# Mutating a nanobody against a Burkholderia acetyltransferase family protein

Target, an acetyltransferase family protein from Burkholderia: MLPHPCLAECDGRVAGYAYATPYRPRSAYRHTIEDSIYIDDAQRGRGIGSALLAALIARCEAGPWRQMIAVIADGGTGGSTSLHRAFGFEPAGTLKAVGFKHGRWIDTALLQRTLGDGARTQPASPAPAASR

Starting nanobody, numbered sequentially along the chain: QVQLQESGGGSVQAGGSLRLSCVASGSISNILSIDWYRQAPGKQRELVAGIFDNGIKIYGDFVKGRFTISRDNAKNTVYLQMDSLKPEDTAVYYCAAIDRESPPRLPQYWGHGTQVTVSS

The two are predicted to dock like this:
């Protein structure tokens, strides 16, 4: 079950939102999620991205997920990349010219961080507390 | 070391209101945000609301419009005003704090929780 989206409010107005989606629909990838963060252009530079990402990661750490992927359409050089690195994401690669927007081709940066135990343990089957 | 103490929980009929308080004490100068989480029996803990040191407020989308987070810096207290309560809001509510010095910036301090029960 995916976490509910988070909404950021600044000066009484919605300033952004964040959510997580499955990395891929196949069951083999059920422990990997991708974050998405939107910040209103007029509200950038006010710490909204940090607030949203902090909230989303904290929620996902409580879940069954082991990896979080960020897919960033700034080519790895913008504020979204810096934000994610501050929250423990590491660069995982760049996909060249995979987007087209505003009359130009856009690179996509991939960043990744561990959630919970990461790959150190197998995903546990949920066990009822009473089944000891 | 940061200590968080919740209060204001209780029982209320559906449609009613409650106001939760979270008092922070100790080494609080480095706190980035104070948040409210909730956990119903058999469910995962989920973010309800948070307030950051720069005044940014965060809400889970399922509670926006019914709940309002606020802060009184003179009292080192964060409030959660909960209006239009529904039985689905029944849970233990926890206050949590994020320290700006600890990467990644995740909650490191938790209160003991306060029970909210909403009857049909």
């Amino acid at each position: 079950m995916l976490p509910h989206p988070c909404l950021a409010e600044c000066d009484g107005r919605v300033a952004g939102y964040a959510y997580a989606t499955p990395y891929r629909p196949r069951s083999a990838y059920r422990h990997t999620i991708e974050d998405s963060i939107y910040i209103d252009d007029a509200q950038r530079g006010r710490g909204i991205g940090s607030a949203l990402l902090a909230a989303l990661i904290a929620r996902c750490e409580a879940g069954p997920w082991r990896q979080m992927i960020a897919v960033i359409a700034d080519g790895g050089t913008g504020g979204s990349t810096s934000l994610h690195r501050a929250f423990g994401f590491e660069p995982a690669g760049t996909l060249k010219a995979v987007g087209f927007k505003h009359g130009r081709w856009i690179d996509t940066a991939l960043l990744q961080r561990t959630l919970g135990d990461g790959a150190r343990t197998q995903p546990a089957s949920p066990a009822p507390a009473a089944s000891r | 070391q940061v200590q968080l103490q919740e209060s204001g929980g209780g029982s209320v009929q559906a449609g009613g209101s409650l106001r939760l308080s979270c008092v922070a004490s100790g080494s609080i100068s480095n706190i980035l945000s104070i948040d409210w989480y909730r956990q119903a029996p058999g469910k995962q803990r989920e973010l309800v609301a948070g307030i950051f040191d720069n005044g940014i407020k965060i809400y889970g989308d399922f509670v926006k419009g019914r709940f309002t987070i606020s802060r009184d810096n003179a009292k080192n207290t964060v409030y959660l005003q909960m209006d239009s309560l529904k039985p689905e809001d029944t849970a233990v509510y926890y206050c949590a704090a994020i320290d700006r010095e600890s990467p990644p910036r995740l909650p490191q301090y938790w209160g003991h929780g306060t029970q909210v029960t909403v009857s049909s």

All structures and mutation effects described here came from computation, not from experiment.

## Step 1: P104->S

P104->S rendered the binder neither more nor less potent in predicted binding. In CDR3, P104 had rested against the target's F87 and R113, whereas serine only grazed the target's E61 and R113. The proline's packing therefore seemed to contribute little, and the starting design was kept.

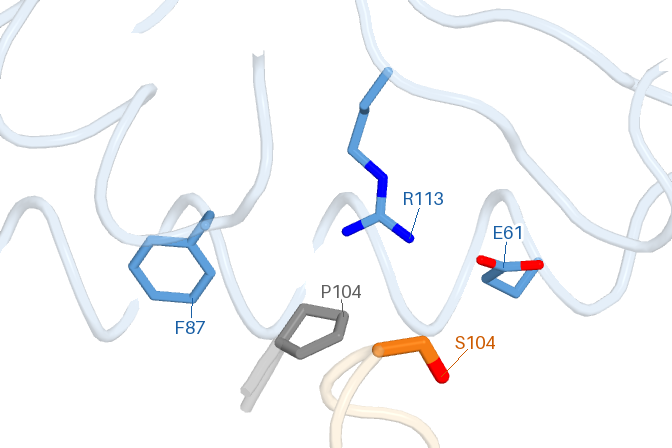
P104->S near target E61, F87 and R113, with the old side chain in gray, the new one in orange and target residues in blue. Only one of the repeated predictions is pictured each time, with dashes for its possible hydrogen bonds; the discussion ignores those that don't recur across predictions.

## Step 2: F52->K

With F52->K, predicted binding weakened. The CDR2 phenylalanine had covered A51 and A54 on a target helix, and the lysine variant could not be placed on the target with confidence. Alanines offer a low, nonpolar surface with nothing to neutralize a charge, which probably suited a broad hydrophobic ring better than lysine. F52 stayed.

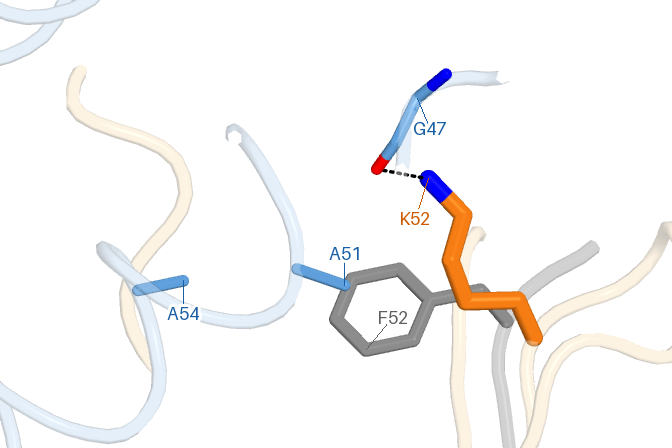
F52->K beside target G47, A51 and A54.

## Step 3: I56->R

Versus the starting design, the I56->R variant was predicted to be a much weaker binder. I56, also in CDR2, had sat against the target's G47 and I48, where a loop runs into that helix. No reliable binding pose emerged with arginine, whose length and charge were probably hard to accommodate at this close, nonpolar contact. The mutation was dropped.

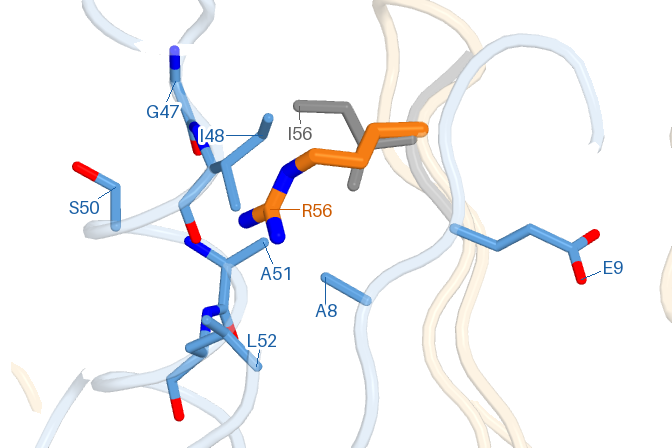
I56->R, laid onto the earlier design's pose, among target residues including E9, G47, I48 and A51.

## Step 4: I58->P

I58->P was flagged as far looser than the starting design in the prediction, and it left the pose uncertain. The binder's I58 had reached both the target's strand, at C6 and A8, and its helix, at A51 and L52. Its CDR2 neighbors K57 and Y59 formed backbone hydrogen bonds with the target's E9 and L7, as paired strands do. Proline lacks a backbone NH and fits poorly within strands, so it may have disturbed this pairing as well as the packing. I58 was retained.

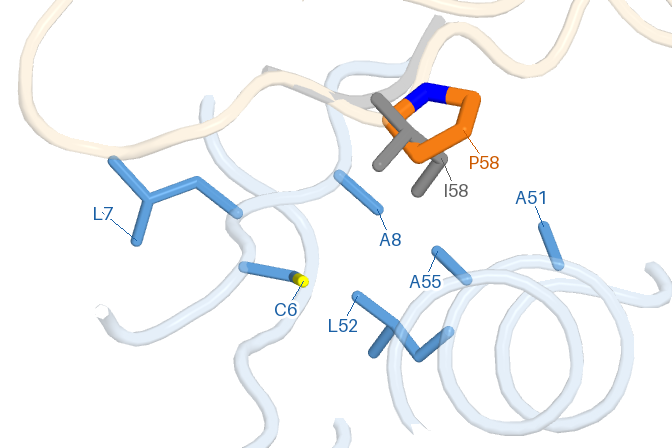
I58->P facing target C6, L7, A8, A51, L52 and A55.

## Step 5: Q108->N

With Q108->N, the binder was predicted to grip the target better. This CDR3 mutation shortened an amide side chain by one carbon. Neither residue touched the target consistently, so the contacts did not explain the gain. The variant became the best design so far, and N108 was carried forward.

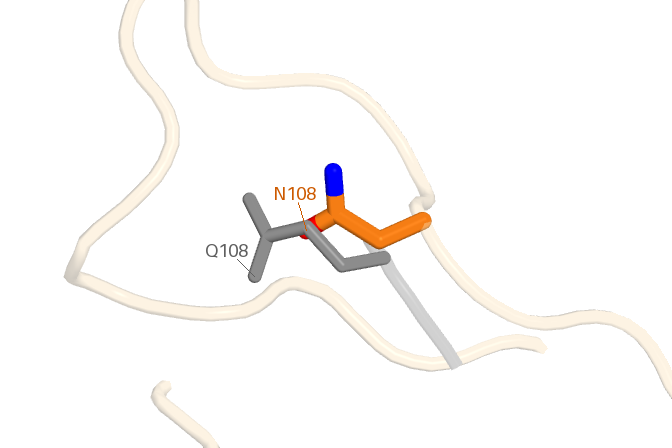
Q108->N, with no target residue close enough to be drawn.

## Step 6: F52->V

F52->V rendered the binder less potent in predicted binding than the best design so far. Where phenylalanine had covered the target's A51 and A54, valine just brushed A51, and the binder's I56 also lost its contact with target G47. Taken with the lysine result, this suggested that position 52 needed both nonpolar character and enough size to reach the helix. The mutation was not kept.

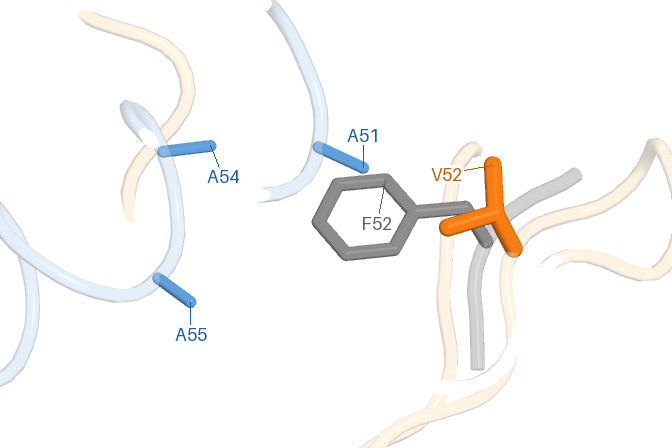
F52->V opposite target A51, A54 and A55.

## Step 7: N54->L + I56->L + L106->W

With N54->L + I56->L + L106->W, predicted binding weakened sharply, and no dependable pose was found. In CDR2, N54 had skimmed the target's R46 and G47, while I56 lay against G47, I48 and A51. In CDR3, L106 had contacted target E61. The loss of a polar group, the shifted branch point of leucine or the bulk of tryptophan could each have spoiled the fit. Their effects could not be separated, and all three were discarded.

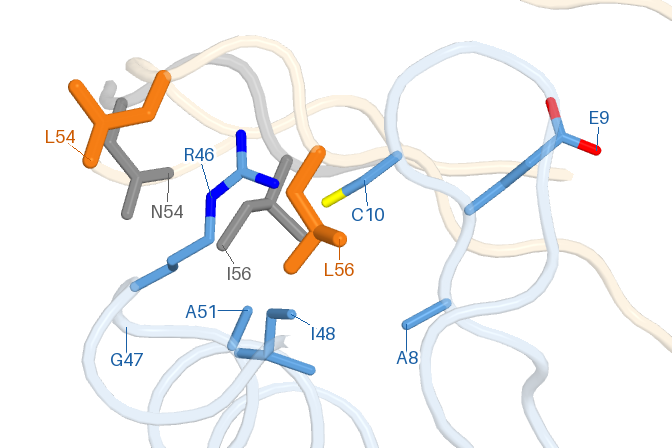
I56->L and N54->L near target residues including R46, G47, I48 and A51.

## Step 8: I58->Y

Versus the best design so far, the I58->Y variant was expected to bind far more weakly. In that design, the binder's I58 nestled among the target's A8, A51, L52 and A55, and with tyrosine the model no longer settled on a convincing complex. The space between strand and helix was probably too narrow for an aromatic ring and offered little to a hydroxyl. Isoleucine remained.

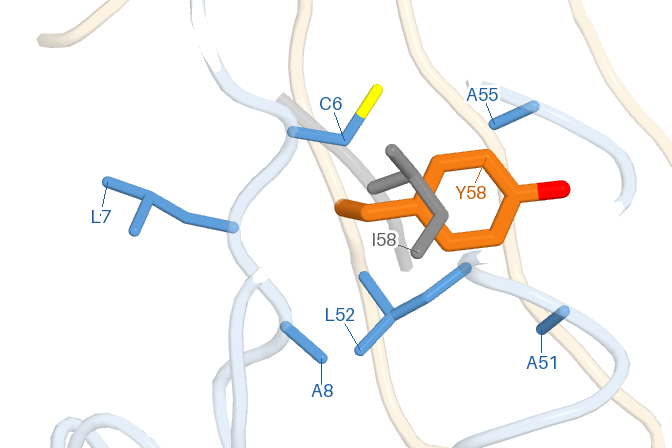
I58->Y among target residues including A8, A51, L52 and A55.

## Step 9: I58->V + Y59->R + R105->L

I58->V + Y59->R + R105->L was flagged as probably looser than the best design so far. V58 kept the contacts with target A8 and A51 but no longer reached L52 and A55. The binder's new R59 preserved the backbone hydrogen bond to target L7, leaned on that residue, and formed a salt bridge with E9, against which tyrosine had packed. In CDR3, L105 contacted target F87, as arginine had.

The new salt bridge was thus not enough to make the combination an improvement. Underfilling the space at position 58 was a plausible cause, though it was not tested alone. None of the three was kept.

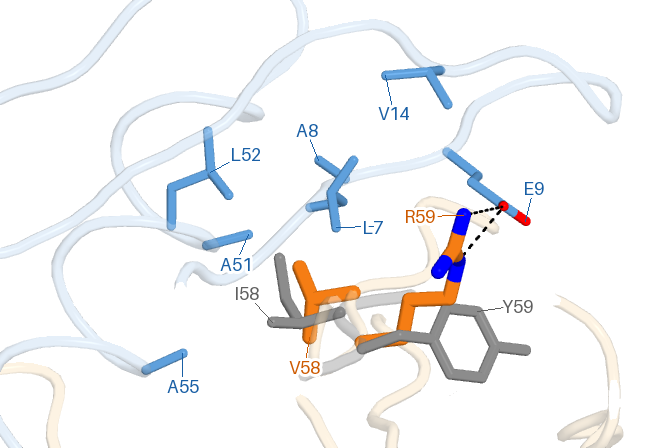
I58->V and Y59->R beside target residues including L7, A8, E9, A51, L52 and A55.

## Step 10: I56->Y + K57->N + I58->Y

With I56->Y + K57->N + I58->Y, the binder was predicted to grip the target far worse, and its placement became uncertain. I56 and I58 had supplied nonpolar contacts with the target's helix, and K57 a backbone hydrogen bond to target E9. Because I58->Y had been very damaging by itself, it could have accounted for this result, leaving the other two mutations hard to judge. The set was dropped.

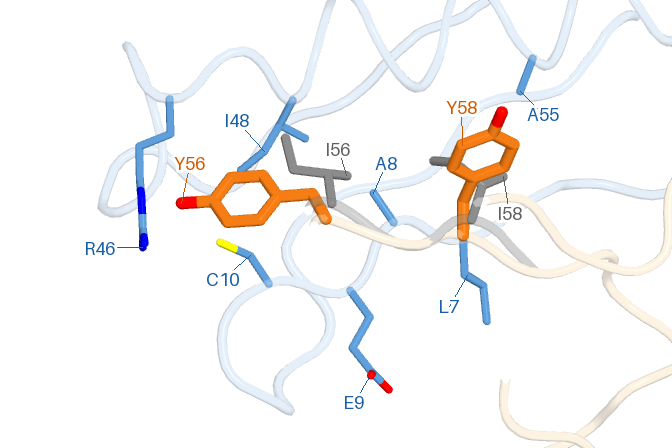
I56->Y and I58->Y, laid onto the earlier design's pose, near target residues including A8, E9, I48 and A55.

## Step 11: N30->G + D99->R

N30->G + D99->R rendered the binder more potent in predicted binding. Neither position 30 in CDR1 nor position 99 in CDR3 had a lasting target contact before or after, but the interface shifted elsewhere. The binder's framework Y37 began to pack against target R59 and hydrogen-bond to its backbone, and P104 traded packing on target R113 for a hydrogen bond through its own backbone. The binder's R105 and L106 lost their contacts with target F87 and E61, respectively.

Glycine's flexibility or the charge reversal may have let the loops settle differently, but neither mutation could be credited alone. Both entered the best design so far.

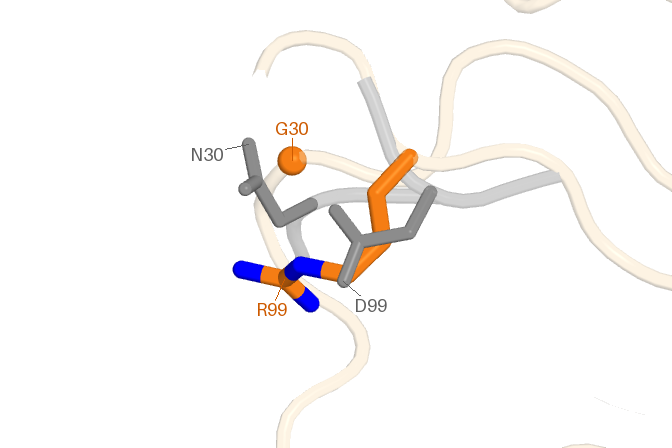
N30->G and D99->R, with no target residue near enough to be drawn.

## Step 12: I56->V + P104->S + P107->V

With I56->V + P104->S + P107->V, predicted binding improved. V56 still lay against the target's I48 and A51, though no longer G47. S104 kept the backbone hydrogen bond to target R113, while V107 gave up the proline's contact with target A58. The binder's framework residues Q44, E46 and L47 gained contacts with the target's M1, H4 and C6, respectively. Meanwhile, binder Y37 lost its hydrogen bond to target R59, and binder I58 drew away from target C6 and A51.

A smaller side chain at 56 and the removal of two CDR3 prolines may have allowed the binder to reseat, with more of its framework engaged. P104->S had been neutral in the starting design, and its share here was unknown. All three mutations were carried forward.

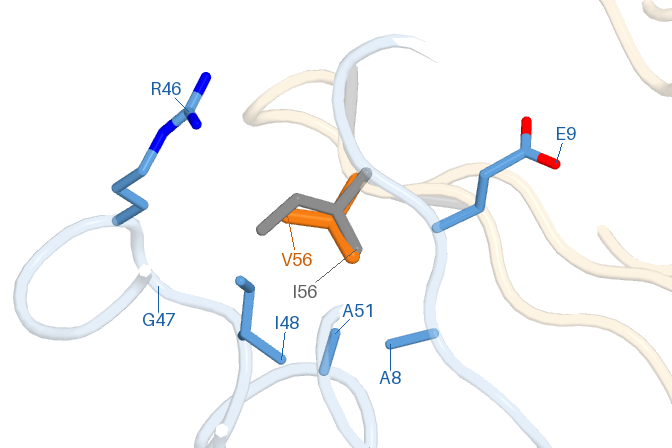
I56->V near target residues including G47, I48 and A51.

## Step 13: I98->L

Versus the best design so far, the I98->L variant was probably the stronger binder. This CDR3 isoleucine had contacted target A58, and leucine reached both A54 and A58, a helical turn apart. Branching farther from the backbone apparently let it cover more of the alanine-rich face. The gain came although binder Q44 lost its contact with target M1 and N108 lost a hydrogen bond it had by then formed to the backbone of target A58. L98 was kept.

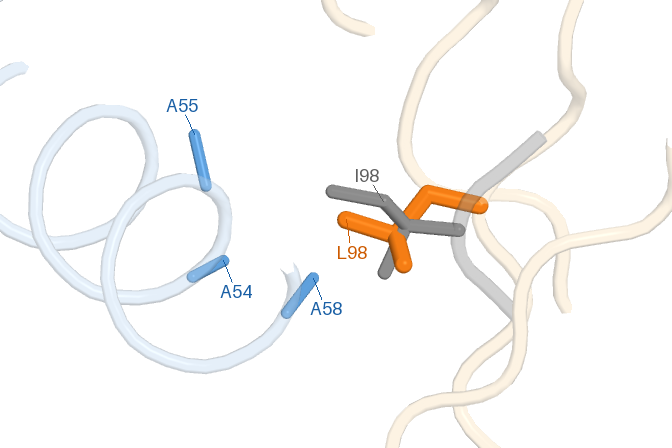
I98->L against target A54, A55 and A58.

## Step 14: L32->I + F52->M + Y59->I

L32->I + F52->M + Y59->I was flagged as far looser in the prediction than the best design so far. In CDR1, I32 grazed target A54 just as leucine had. M52 still met target A51, and I59 kept both the backbone hydrogen bond to target L7 and the packing against E9. The binder's I58 even gained contacts with target C6, A51 and L52, while binder L47 lost C6.

These contacts did not explain so large a drop. Removing two aromatic rings may have mattered, but no mutation was isolated, and all were discarded.

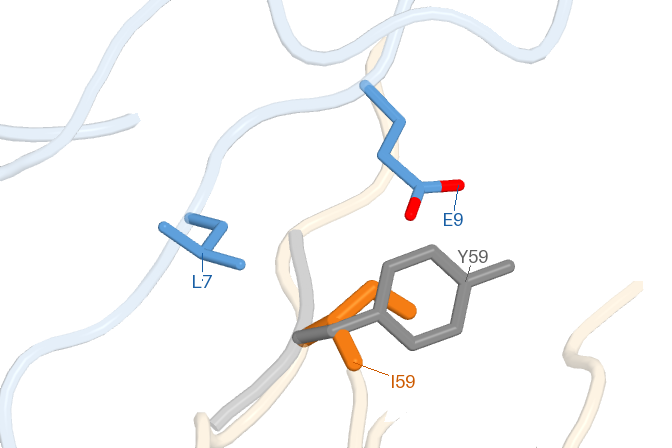
Y59->I beside target L7 and E9.

## Step 15: R100->I

With R100->I, the binder was predicted to grip the target about the same. The CDR3 arginine had hydrogen-bonded to the backbone of target A86 and rested on F87, whereas isoleucine only brushed F87. Those interactions seemed to add little overall, perhaps because arginine pays to shed water and hold its long side chain still. R100 stayed.

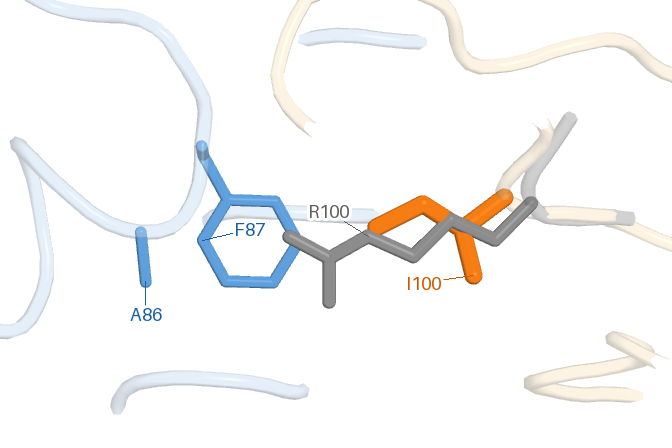
R100->I next to target A86 and F87.

## The final design

The best design overall came from step 13. It carried N30->G + I56->V + I98->L + D99->R + P104->S + P107->V + Q108->N, and it was predicted to bind far better than the starting nanobody, with a confidently modelled interface.

Final sequence: QVQLQESGGGSVQAGGSLRLSCVASGSISGILSIDWYRQAPGKQRELVAGIFDNGVKIYGDFVKGRFTISRDNAKNTVYLQMDSLKPEDTAVYYCAALRRESPSRLVNYWGHGTQVTVSS

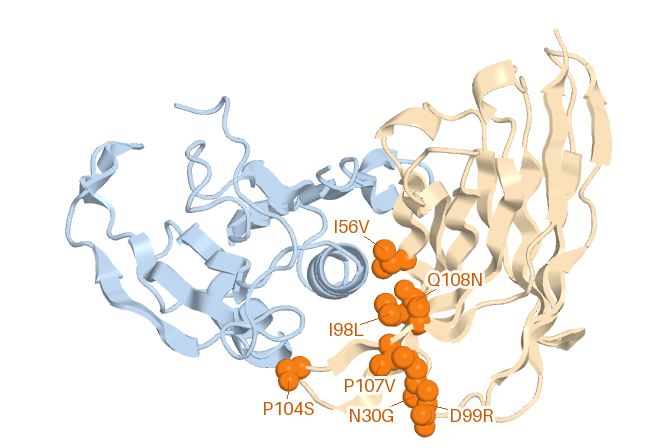
The final complex, with the target in pale blue, the binder in pale orange and side chains that differ from the start as orange spheres.

## What the target wanted from a binder

The predictions favored a binder that paired with the target's strand and covered the neighboring helix with nonpolar side chains. The binder's K57, Y59 and D61 made backbone hydrogen bonds to the target's E9, L7 and P5. Along the helix, the preferred residues were a large hydrophobic F52 over target A51, a compact, branched V56 against I48 and A51, and L98 across A54 and A58. Position 58, facing target A8, did best as isoleucine, and tyrosine remained the best-supported choice at 59.

Framework residues extended the modelled interface, with binder E46 and F62 at target H4, Y37 at target R59, and L47 at C6 and R59. In CDR3, L106 lay against the target's A54, I57 and F87. Positions 100 and 104 appeared more tolerant, and some gains came from positions with no steady target contact.

The predictions argued against lysine or a small side chain at binder position 52, arginine at 56, and proline or tyrosine at 58. Designs that replaced Y59 also fared worse, though always with other mutations present. A close nonpolar fit around an intact strand pairing appeared to matter more than adding a salt bridge or keeping a peripheral hydrogen bond.